# A minibinder for a DUF3828 protein, change by change

A tryptophan on a β-strand is the landmark of this site, with nonpolar side chains and several aspartates nearby. It belongs to the target, a bacterial DUF3828 domain-containing protein, possibly shown here as a single domain. Nothing is measured: all structures and outcomes are computed predictions.

Target sequence: MRLLIAAAALLLLGQPAFAQSFADPKALLEALYAGYMPPNDYPPDETGLQSERLNGLFEKDQQEANGEIGRIDFAPYINGQDYQISDLAIGEPYLAGGKAVVKVTFRNFDTPQELGFLLVNEDGWKIDDVWGGSADYSYDLLDILQSPLP

Starting binder, 68 residues: MEELMTDEQEKELIKLAKEGKKYKDEKGIKDNEIFYYLLDQYIADLPFFRRKFVKKAVEALDSEDEDD

Predicted complex (target, then binder):
């Protein structure tokens, strides 16, 4: 366990100082989720894994929140605050031009999660959107970030 | 009723929708609203996640490829 997590952390070069470039959509998502798995206690700055558009929306949200929480009050890549990830499975990408759509499944503690990712190739694959949740409580990150402040 | 569609059926639906949209566009039928309406009717009984995933995958086909 620790060896696999350490190897993934090395691929991220010890967080968060570097923008990363991934030629393979699955490798990008593997790197993302490695940060949520032991021995990592808290994922690093995700800015290097996200598209310019997504980073811009997060920055706008932070600026408009003016020191308060803003539009996002949970970790969208795990659909929660606390995490203990197991059974991670990253599906085959559906590719269309410079975009990819990927299904990701895992358990967060005992709760199964099924997420979809939209990825764009910006000199390497980057996260552009994520959606998930259940029939009762669903979310789409871009919809949230592009909606009015609560 | 998550058993209404398997992962393989989902893959095939996305493939067929991509081919159908490409064919529609090649024939000069450019109104995507009708296409997405019919897709919505076809997938209406699927669980939330499968509906969203299929639509997102098919929408990726509308990327800038048409104008590049």
């Amino acid at each position: 366990m620790r060896l696999l997590i350490a190897a993934a952390a090395l691929l991220l070069l010890g967080q968060p100082a570097f923008a990363q470039s991934f030629a393979d959509p699955k490798a990008l998502l593997e790197a993302l989720y490695a940060g949520y798995m032991p021995p990592n206690d808290y994922p690093p700055d995700e800015t290097g894994l996200q598209s310019e558009r997504l980073n811009g929306l997060f920055e706008k949200d932070q600026q408009e929140a003016n020191g308060e929480i803003g539009r996002i009050d949970f970790a969208p890549y795990i659909n929660g605050q606390d995490y203990q990830i197991s059974d991670l499975a990253i599906g085959e990408p559906y590719l269309a031009g410079g975009k990819a759509v990927v299904k990701v499944t895992f358990r967060n503690f005992d709760t199964p999660q099924e997420l979809g990712f939209l990825l764009v190739n910006e000199d390497g694959w980057k996260i552009d959107d994520v959606w998930g949740g259940s029939a009762d409580y669903s979310y789409d990150l871009l919809d949230i970030l592009q909606s009015p402040l609560p | 009723m998550e058993e209404l569609m398997t992962d393989e059926q989902e893959k095939e639906l996305i493939k067929l929708a991509k081919e159908g949209k490409k064919y529609k566009d090649e024939k000069g039928i450019k109104d995507n609203e009708i296409f997405y309406y019919l897709l919505d009717q076809y997938i209406a009984d699927l669980p939330f996640f499968r509906r969203k995933f299929v639509k997102k995958a098919v929408e990726a086909l509308d990327s800038e490829d048409e104008d590049d």

The binder meets the target through its first and third helices. Each trial alters the best design so far, called the template, and is compared with it. Residues numbered up to 68 are the binder's here, and all higher numbers are the target's.

## Trial 1: L4M

Leu4, in the binder's N-terminal loop, has no steady contact with the target. On a quick pass, L4M seems neutral for predicted binding. Methionine finds no lasting partner either, and the template stays.

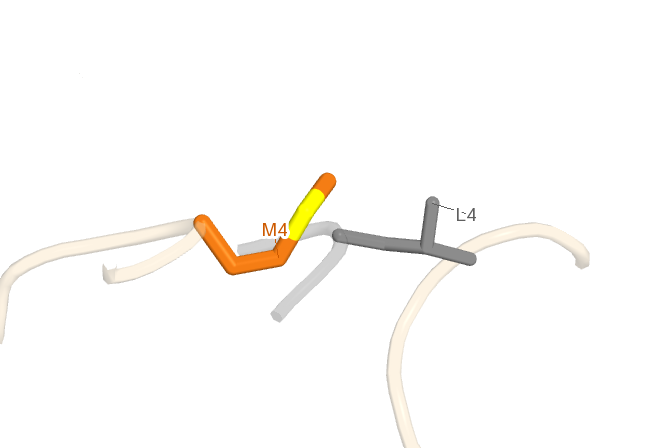
L4M, with no target residue near enough to draw; close-ups show old side chains in gray, new ones in orange and target residues in blue. Throughout, dashed lines are the polar contacts of just the one model drawn; some don't hold up in repeat predictions, and the text doesn't count them.

## Trial 2: A60P

Ala60, in helix 3, grazes the target's Ala96, Lys99 and Val101. Against the template, the A60P variant is predicted to bind worse. It has no reliable pose and is dropped. Proline lacks the amide hydrogen a helix needs, so it probably distorts this one.

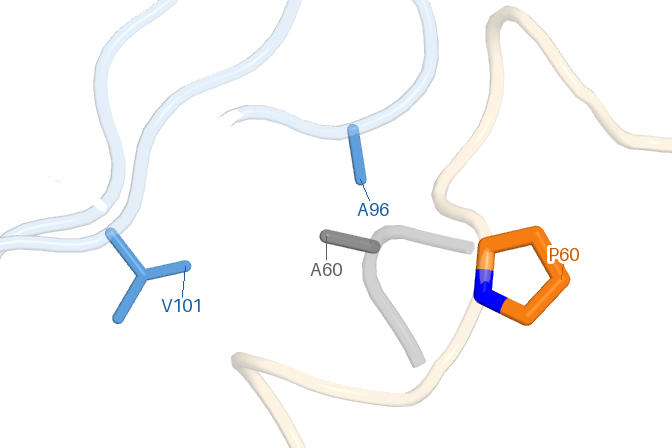
A60P beside target Ala96 and Val101.

## Trial 3: K56L and A57V

In helix 3, Lys56 lies against the target's Trp131 and forms salt bridges with Asp129 and Asp140, while Ala57 touches Val101. The takeaway for this pair is that predicted binding deteriorates. No convincing complex emerges, and both changes are dropped. Leucine cannot pair with aspartates and β-branched valine is a poor helix former, so either could be responsible.

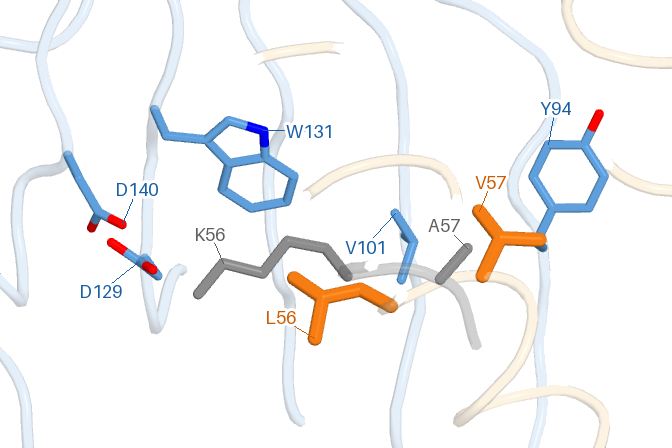
K56L and A57V with target Tyr94, Val101, Asp129, Trp131 and Asp140.

## Trial 4: F49Q

Phe49, in helix 3, rests on the target's Lys103, Glu114, Leu115, Gly116 and Trp131. At first look, F49Q seems to hurt predicted binding. The binder's placement becomes uncertain, so phenylalanine stays. Its flat ring likely covers the surface over Gly116, which has no side chain, better than a flexible, polar glutamine can.

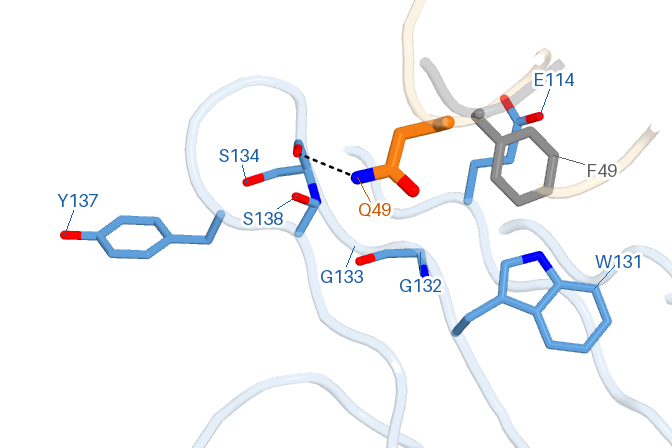
F49Q near target Glu114, Trp131, Gly132 and Ser138.

## Trial 5: K52R

Lys52, in helix 3, touches the target's Trp131 and pairs with Asp140. The K52R variant is judged the better binder in the prediction and becomes the template. Arginine stays on Trp131 and trades the salt bridge for hydrogen bonds to the backbone of Gly132 and Tyr139. Elsewhere, binder Asp7 gains a backbone hydrogen bond with Tyr94, and Lys56 loses its bridge to Asp129. Arginine's extra hydrogen-bond donors may help in this particular pose.

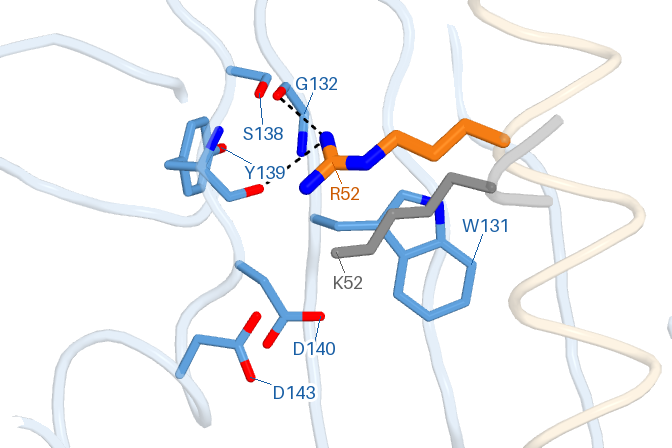
K52R among target Trp131, Gly132, Tyr139 and Asp140.

## Trial 6: K56E and A60Y

Lys56 now contacts the target's Trp131 and Asp140, while Ala60 touches Leu118 and makes a backbone hydrogen bond with Lys99. The upshot is that predicted binding deteriorates sharply. The variant has no dependable pose and is discarded. Glutamate may be repelled by the aspartates and tyrosine may crowd a close approach, but the effects cannot be separated.

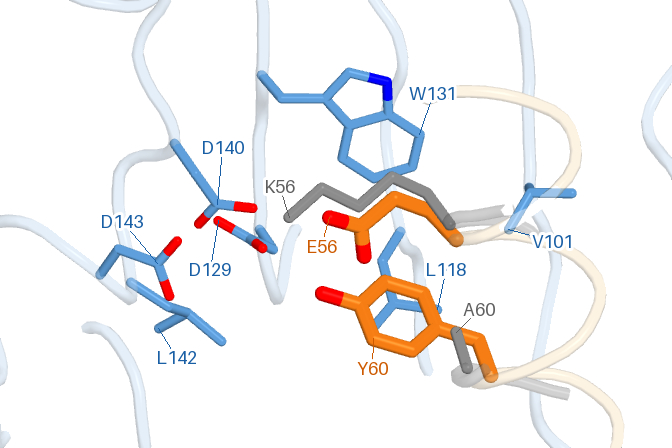
K56E and A60Y laid onto the template's pose, near target Val101, Leu118, Asp129, Trp131 and Asp140.

## Trial 7: A57L

Ala57 touches only the target's Val101. On a quick pass, A57L seems to help predicted binding greatly, and it enters the template. Leucine reaches both Val101 and Tyr94, probably filling nonpolar space that alanine leaves open. Unlike the valine tried earlier, it also suits a helix.

The pose shifts as well. Binder Leu4 meets Glu114, and Met5 lies against Lys103 with a backbone hydrogen bond, while Asp7, Glu10 and Lys11 lose contacts with Tyr94. Some of the gain may come from this resettling.

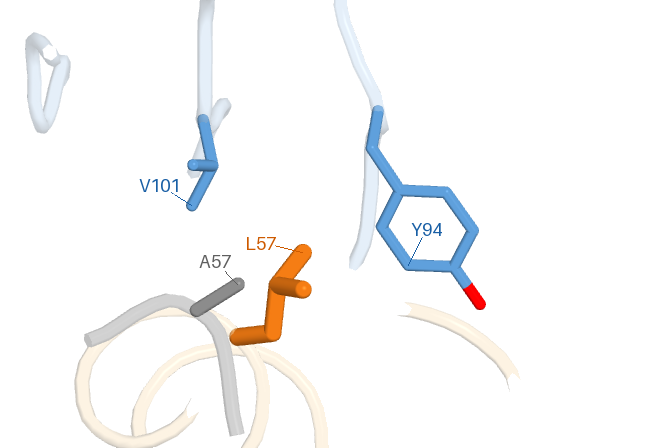
A57L against target Tyr94 and Val101.

## Trial 8: L4M

In the shifted pose, Leu4 touches the target's Glu114. Compared with the template, L4M is predicted to bind about equally well. Methionine extends across Thr105, Pro112, Gln113 and Glu114, but the broader contact brings no clear benefit, and leucine stays.

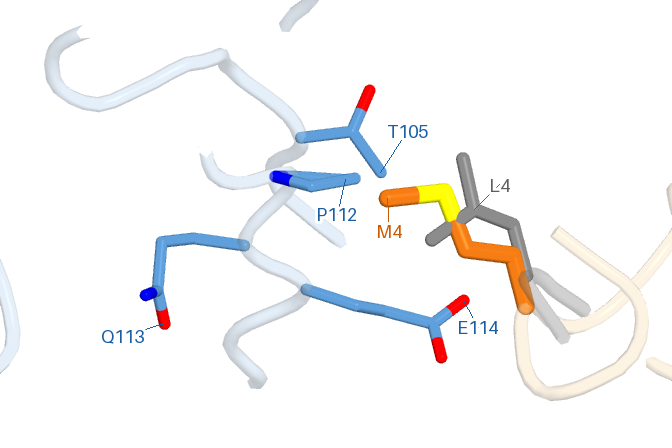
L4M along target Thr105, Pro112, Gln113 and Glu114.

## Trial 9: A60G and E64Y

Late in helix 3, Ala60 sits on the target's Ala96 and Lys99, and Glu64 on Ala96 and Gly97. The takeaway is that predicted binding declines, so neither change is kept. Glycine only brushes the surface, and tyrosine touches just Gly97. Binder Phe53 also leaves Lys103, Lys56 leaves Leu118, and Glu59 loses its salt bridge with Lys99. Glycine may loosen both the helix and its packing, though tyrosine could contribute too.

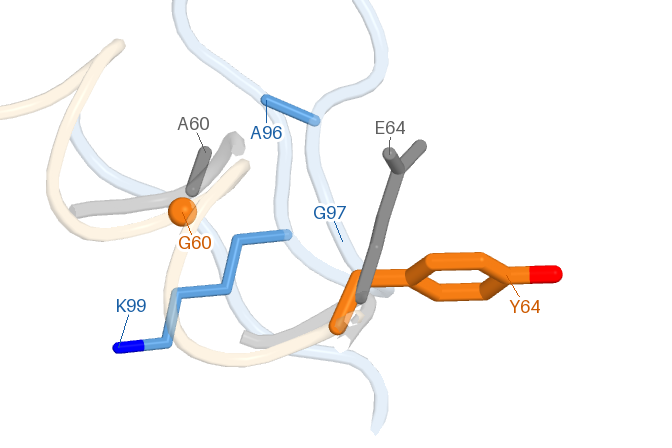
A60G and E64Y beside target Ala96, Gly97 and Lys99.

## Trial 10: K18E

Lys18, in helix 1, leans on the target's Tyr94. At first look, K18E seems to leave predicted binding unchanged. Glutamate keeps the contact and adds a hydrogen bond, and binder Leu61 gains Ala96, but the Lys56–Leu118 contact and Glu59–Lys99 salt bridge disappear. These may cancel out. The template stays.

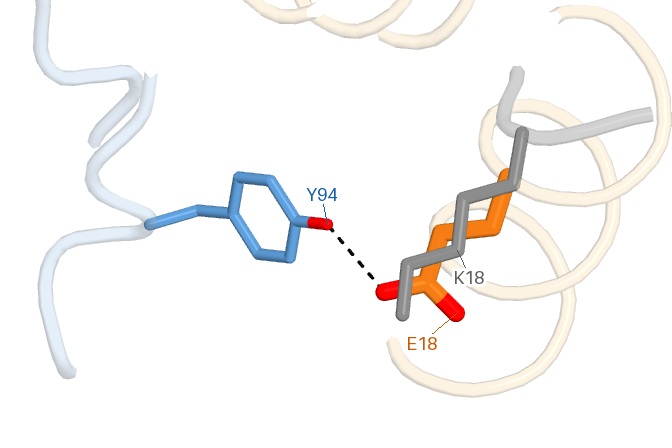
K18E next to target Tyr94.

## Trial 11: R52H and S63D

Arg52 now lies on the target's Trp131 and bridges to Asp140 and Asp143. Ser63, in helix 3, touches Lys99 and hydrogen-bonds to the Gly97 backbone. This variant is judged worse in predicted binding and is set aside. Histidine stays on Trp131 and hydrogen-bonds to Asp140 but forms neither salt bridge. Aspartate gives up the Gly97 bond and pairs with Lys99. Losing a long, positive side chain is a plausible cause, though neither change is tested alone.

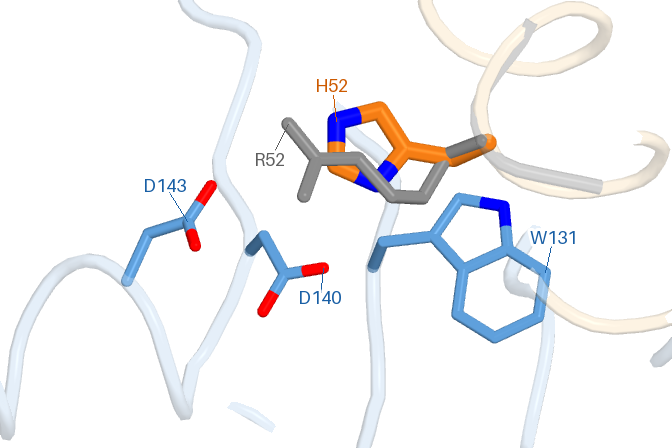
R52H with target Trp131, Asp140 and Asp143.

## Trial 12: M1N and L4M

In the N-terminal loop, Met1 skims the target's Pro112 and Leu4 touches Glu114. The upshot is that predicted binding improves, and both changes join the template. Asn1 has no steady contact, while Met4 covers the same residues as in trial 8. Since L4M alone is neutral there, the gain seems to need M1N, alone or in combination. The contacts do not explain why.

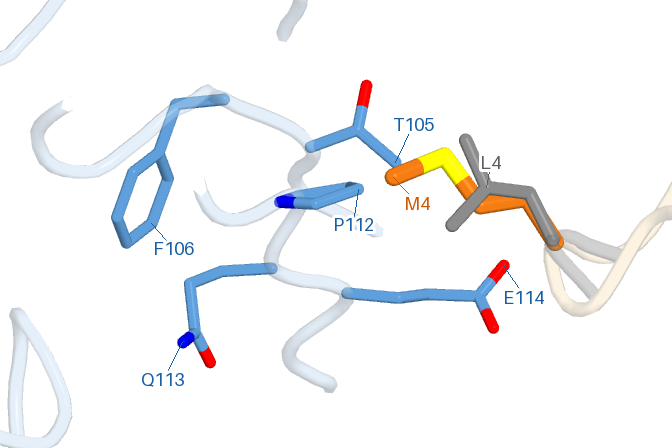
L4M near target Thr105, Phe106, Pro112, Gln113 and Glu114.

## Trial 13: E10I

Glu10, in helix 1, forms a salt bridge with the target's Lys103. On a quick pass, E10I seems to hurt predicted binding, so glutamate stays. Isoleucine still touches Lys103, and binder Phe49 gains Gly132, but these contacts apparently cannot replace the charge pair.

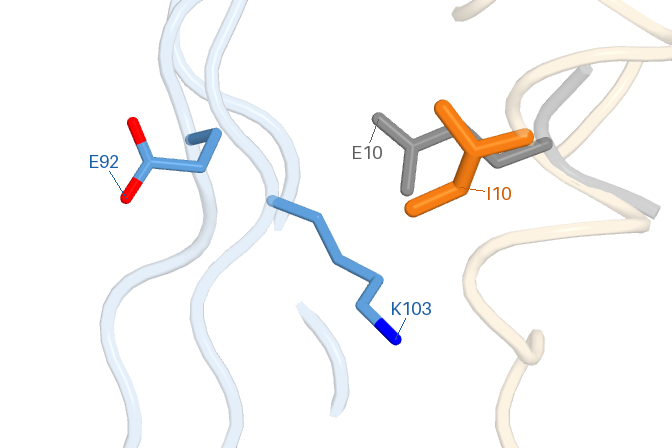
E10I near target Glu92 and Lys103.

## Trial 14: K27Q

Lys27, in helix 1, makes no lasting target contact. Set against the template, K27Q is judged equivalent in predicted binding and is not adopted. Glutamine has no steady partner either, which likely explains the indifference.

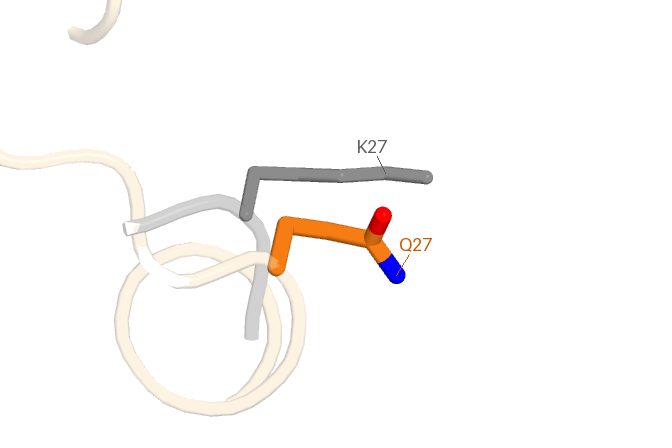
K27Q, with no target residue close enough to show.

## Trial 15: R52K

Arg52 still touches the target's Trp131 and pairs with Asp140 and Asp143. The takeaway for R52K is that predicted binding holds steady. Lysine reproduces these contacts, so arginine's advantage in trial 5 may belong to the earlier pose. Either long, positive side chain seems to serve now, and the template keeps arginine.

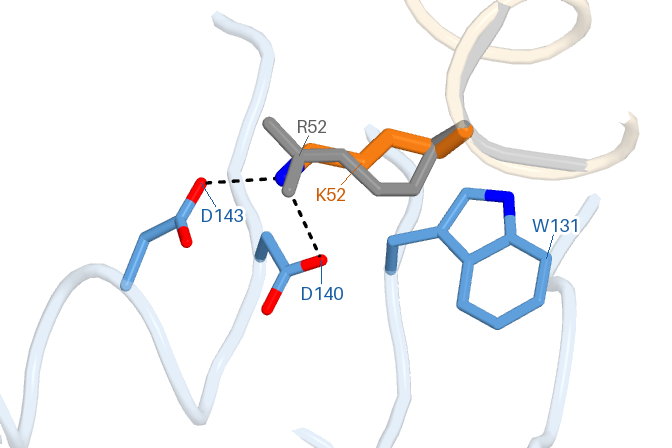
R52K with target Trp131, Asp140 and Asp143.

## Trial 16: E19K

Glu19, in helix 1, has no regular partner on the target. At first look, E19K seems neutral for predicted binding. Lysine also stays clear of the interface, so the reversed charge probably matters little. The template is unchanged.

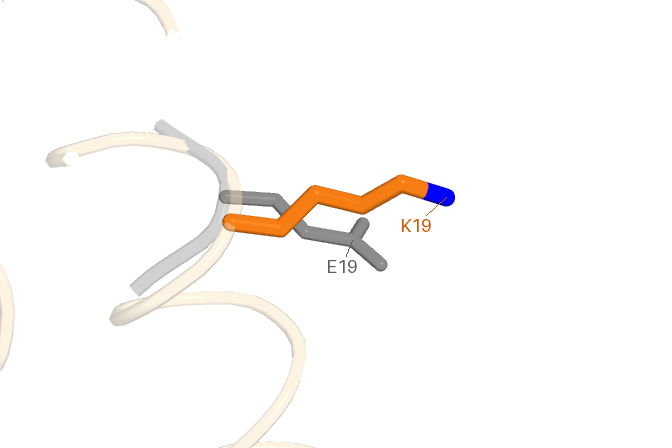
E19K, with no target residue in drawing range.

## Trial 17: F49T and A60W

Phe49 covers the target's Glu114, Leu115, Gly116 and Trp131, with a backbone hydrogen bond to the tryptophan. Ala60 rests on Ala96. This variant is predicted to bind far worse than the template. It has no trustworthy pose and is discarded. Threonine probably leaves a gap and tryptophan may not fit, but their shares of the loss are unknown.

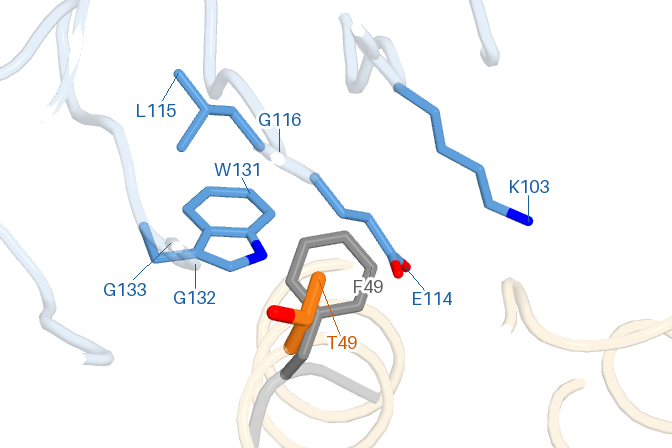
F49T near target Lys103, Glu114, Leu115, Gly116 and Trp131.

## The final design

The overall best is the trial 12 design, carrying M1N, L4M, K52R and A57L. It is predicted to bind far better than the start, with a confidently modelled interface.

Final binder: NEEMMTDEQEKELIKLAKEGKKYKDEKGIKDNEIFYYLLDQYIADLPFFRRRFVKKLVEALDSEDEDD

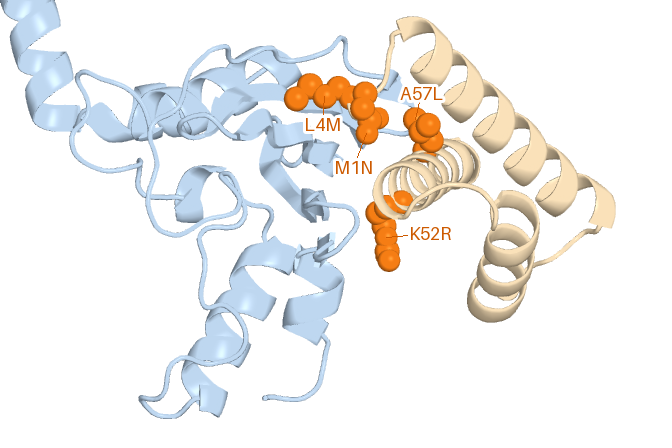
The final complex, with the target pale blue, the binder pale orange and side chains that differ from the start as orange spheres.

## What this target wants

The predictions favor a nonpolar face on binder helix 3: Phe49 over the target's Gly116 and Trp131, Phe53 on Val101 and Trp131, and leucine at 57 reaching Tyr94 and Val101. Binder Ile14 and Leu61 also touch Tyr94, though neither is varied here.

Around that core, they favor complementary charges. Arginine or lysine at 52 and lysine at 56 lie along the target's Trp131 and reach its aspartates, while binder Glu10 pairs with Lys103. The N-terminal loop adds contacts around Glu114, with Asn1 and Met4 favored as a pair. Binder positions 18, 19 and 27 tolerate the changes tried.

The predictions argue against small or polar replacements for Phe49 and against isoleucine in place of Glu10. They also discourage removing the positive charge at 52 or 56, although that evidence comes from paired changes. Position 60 appears best left as alanine: proline fares worse alone, and glycine, tyrosine and tryptophan each fare worse alongside another change.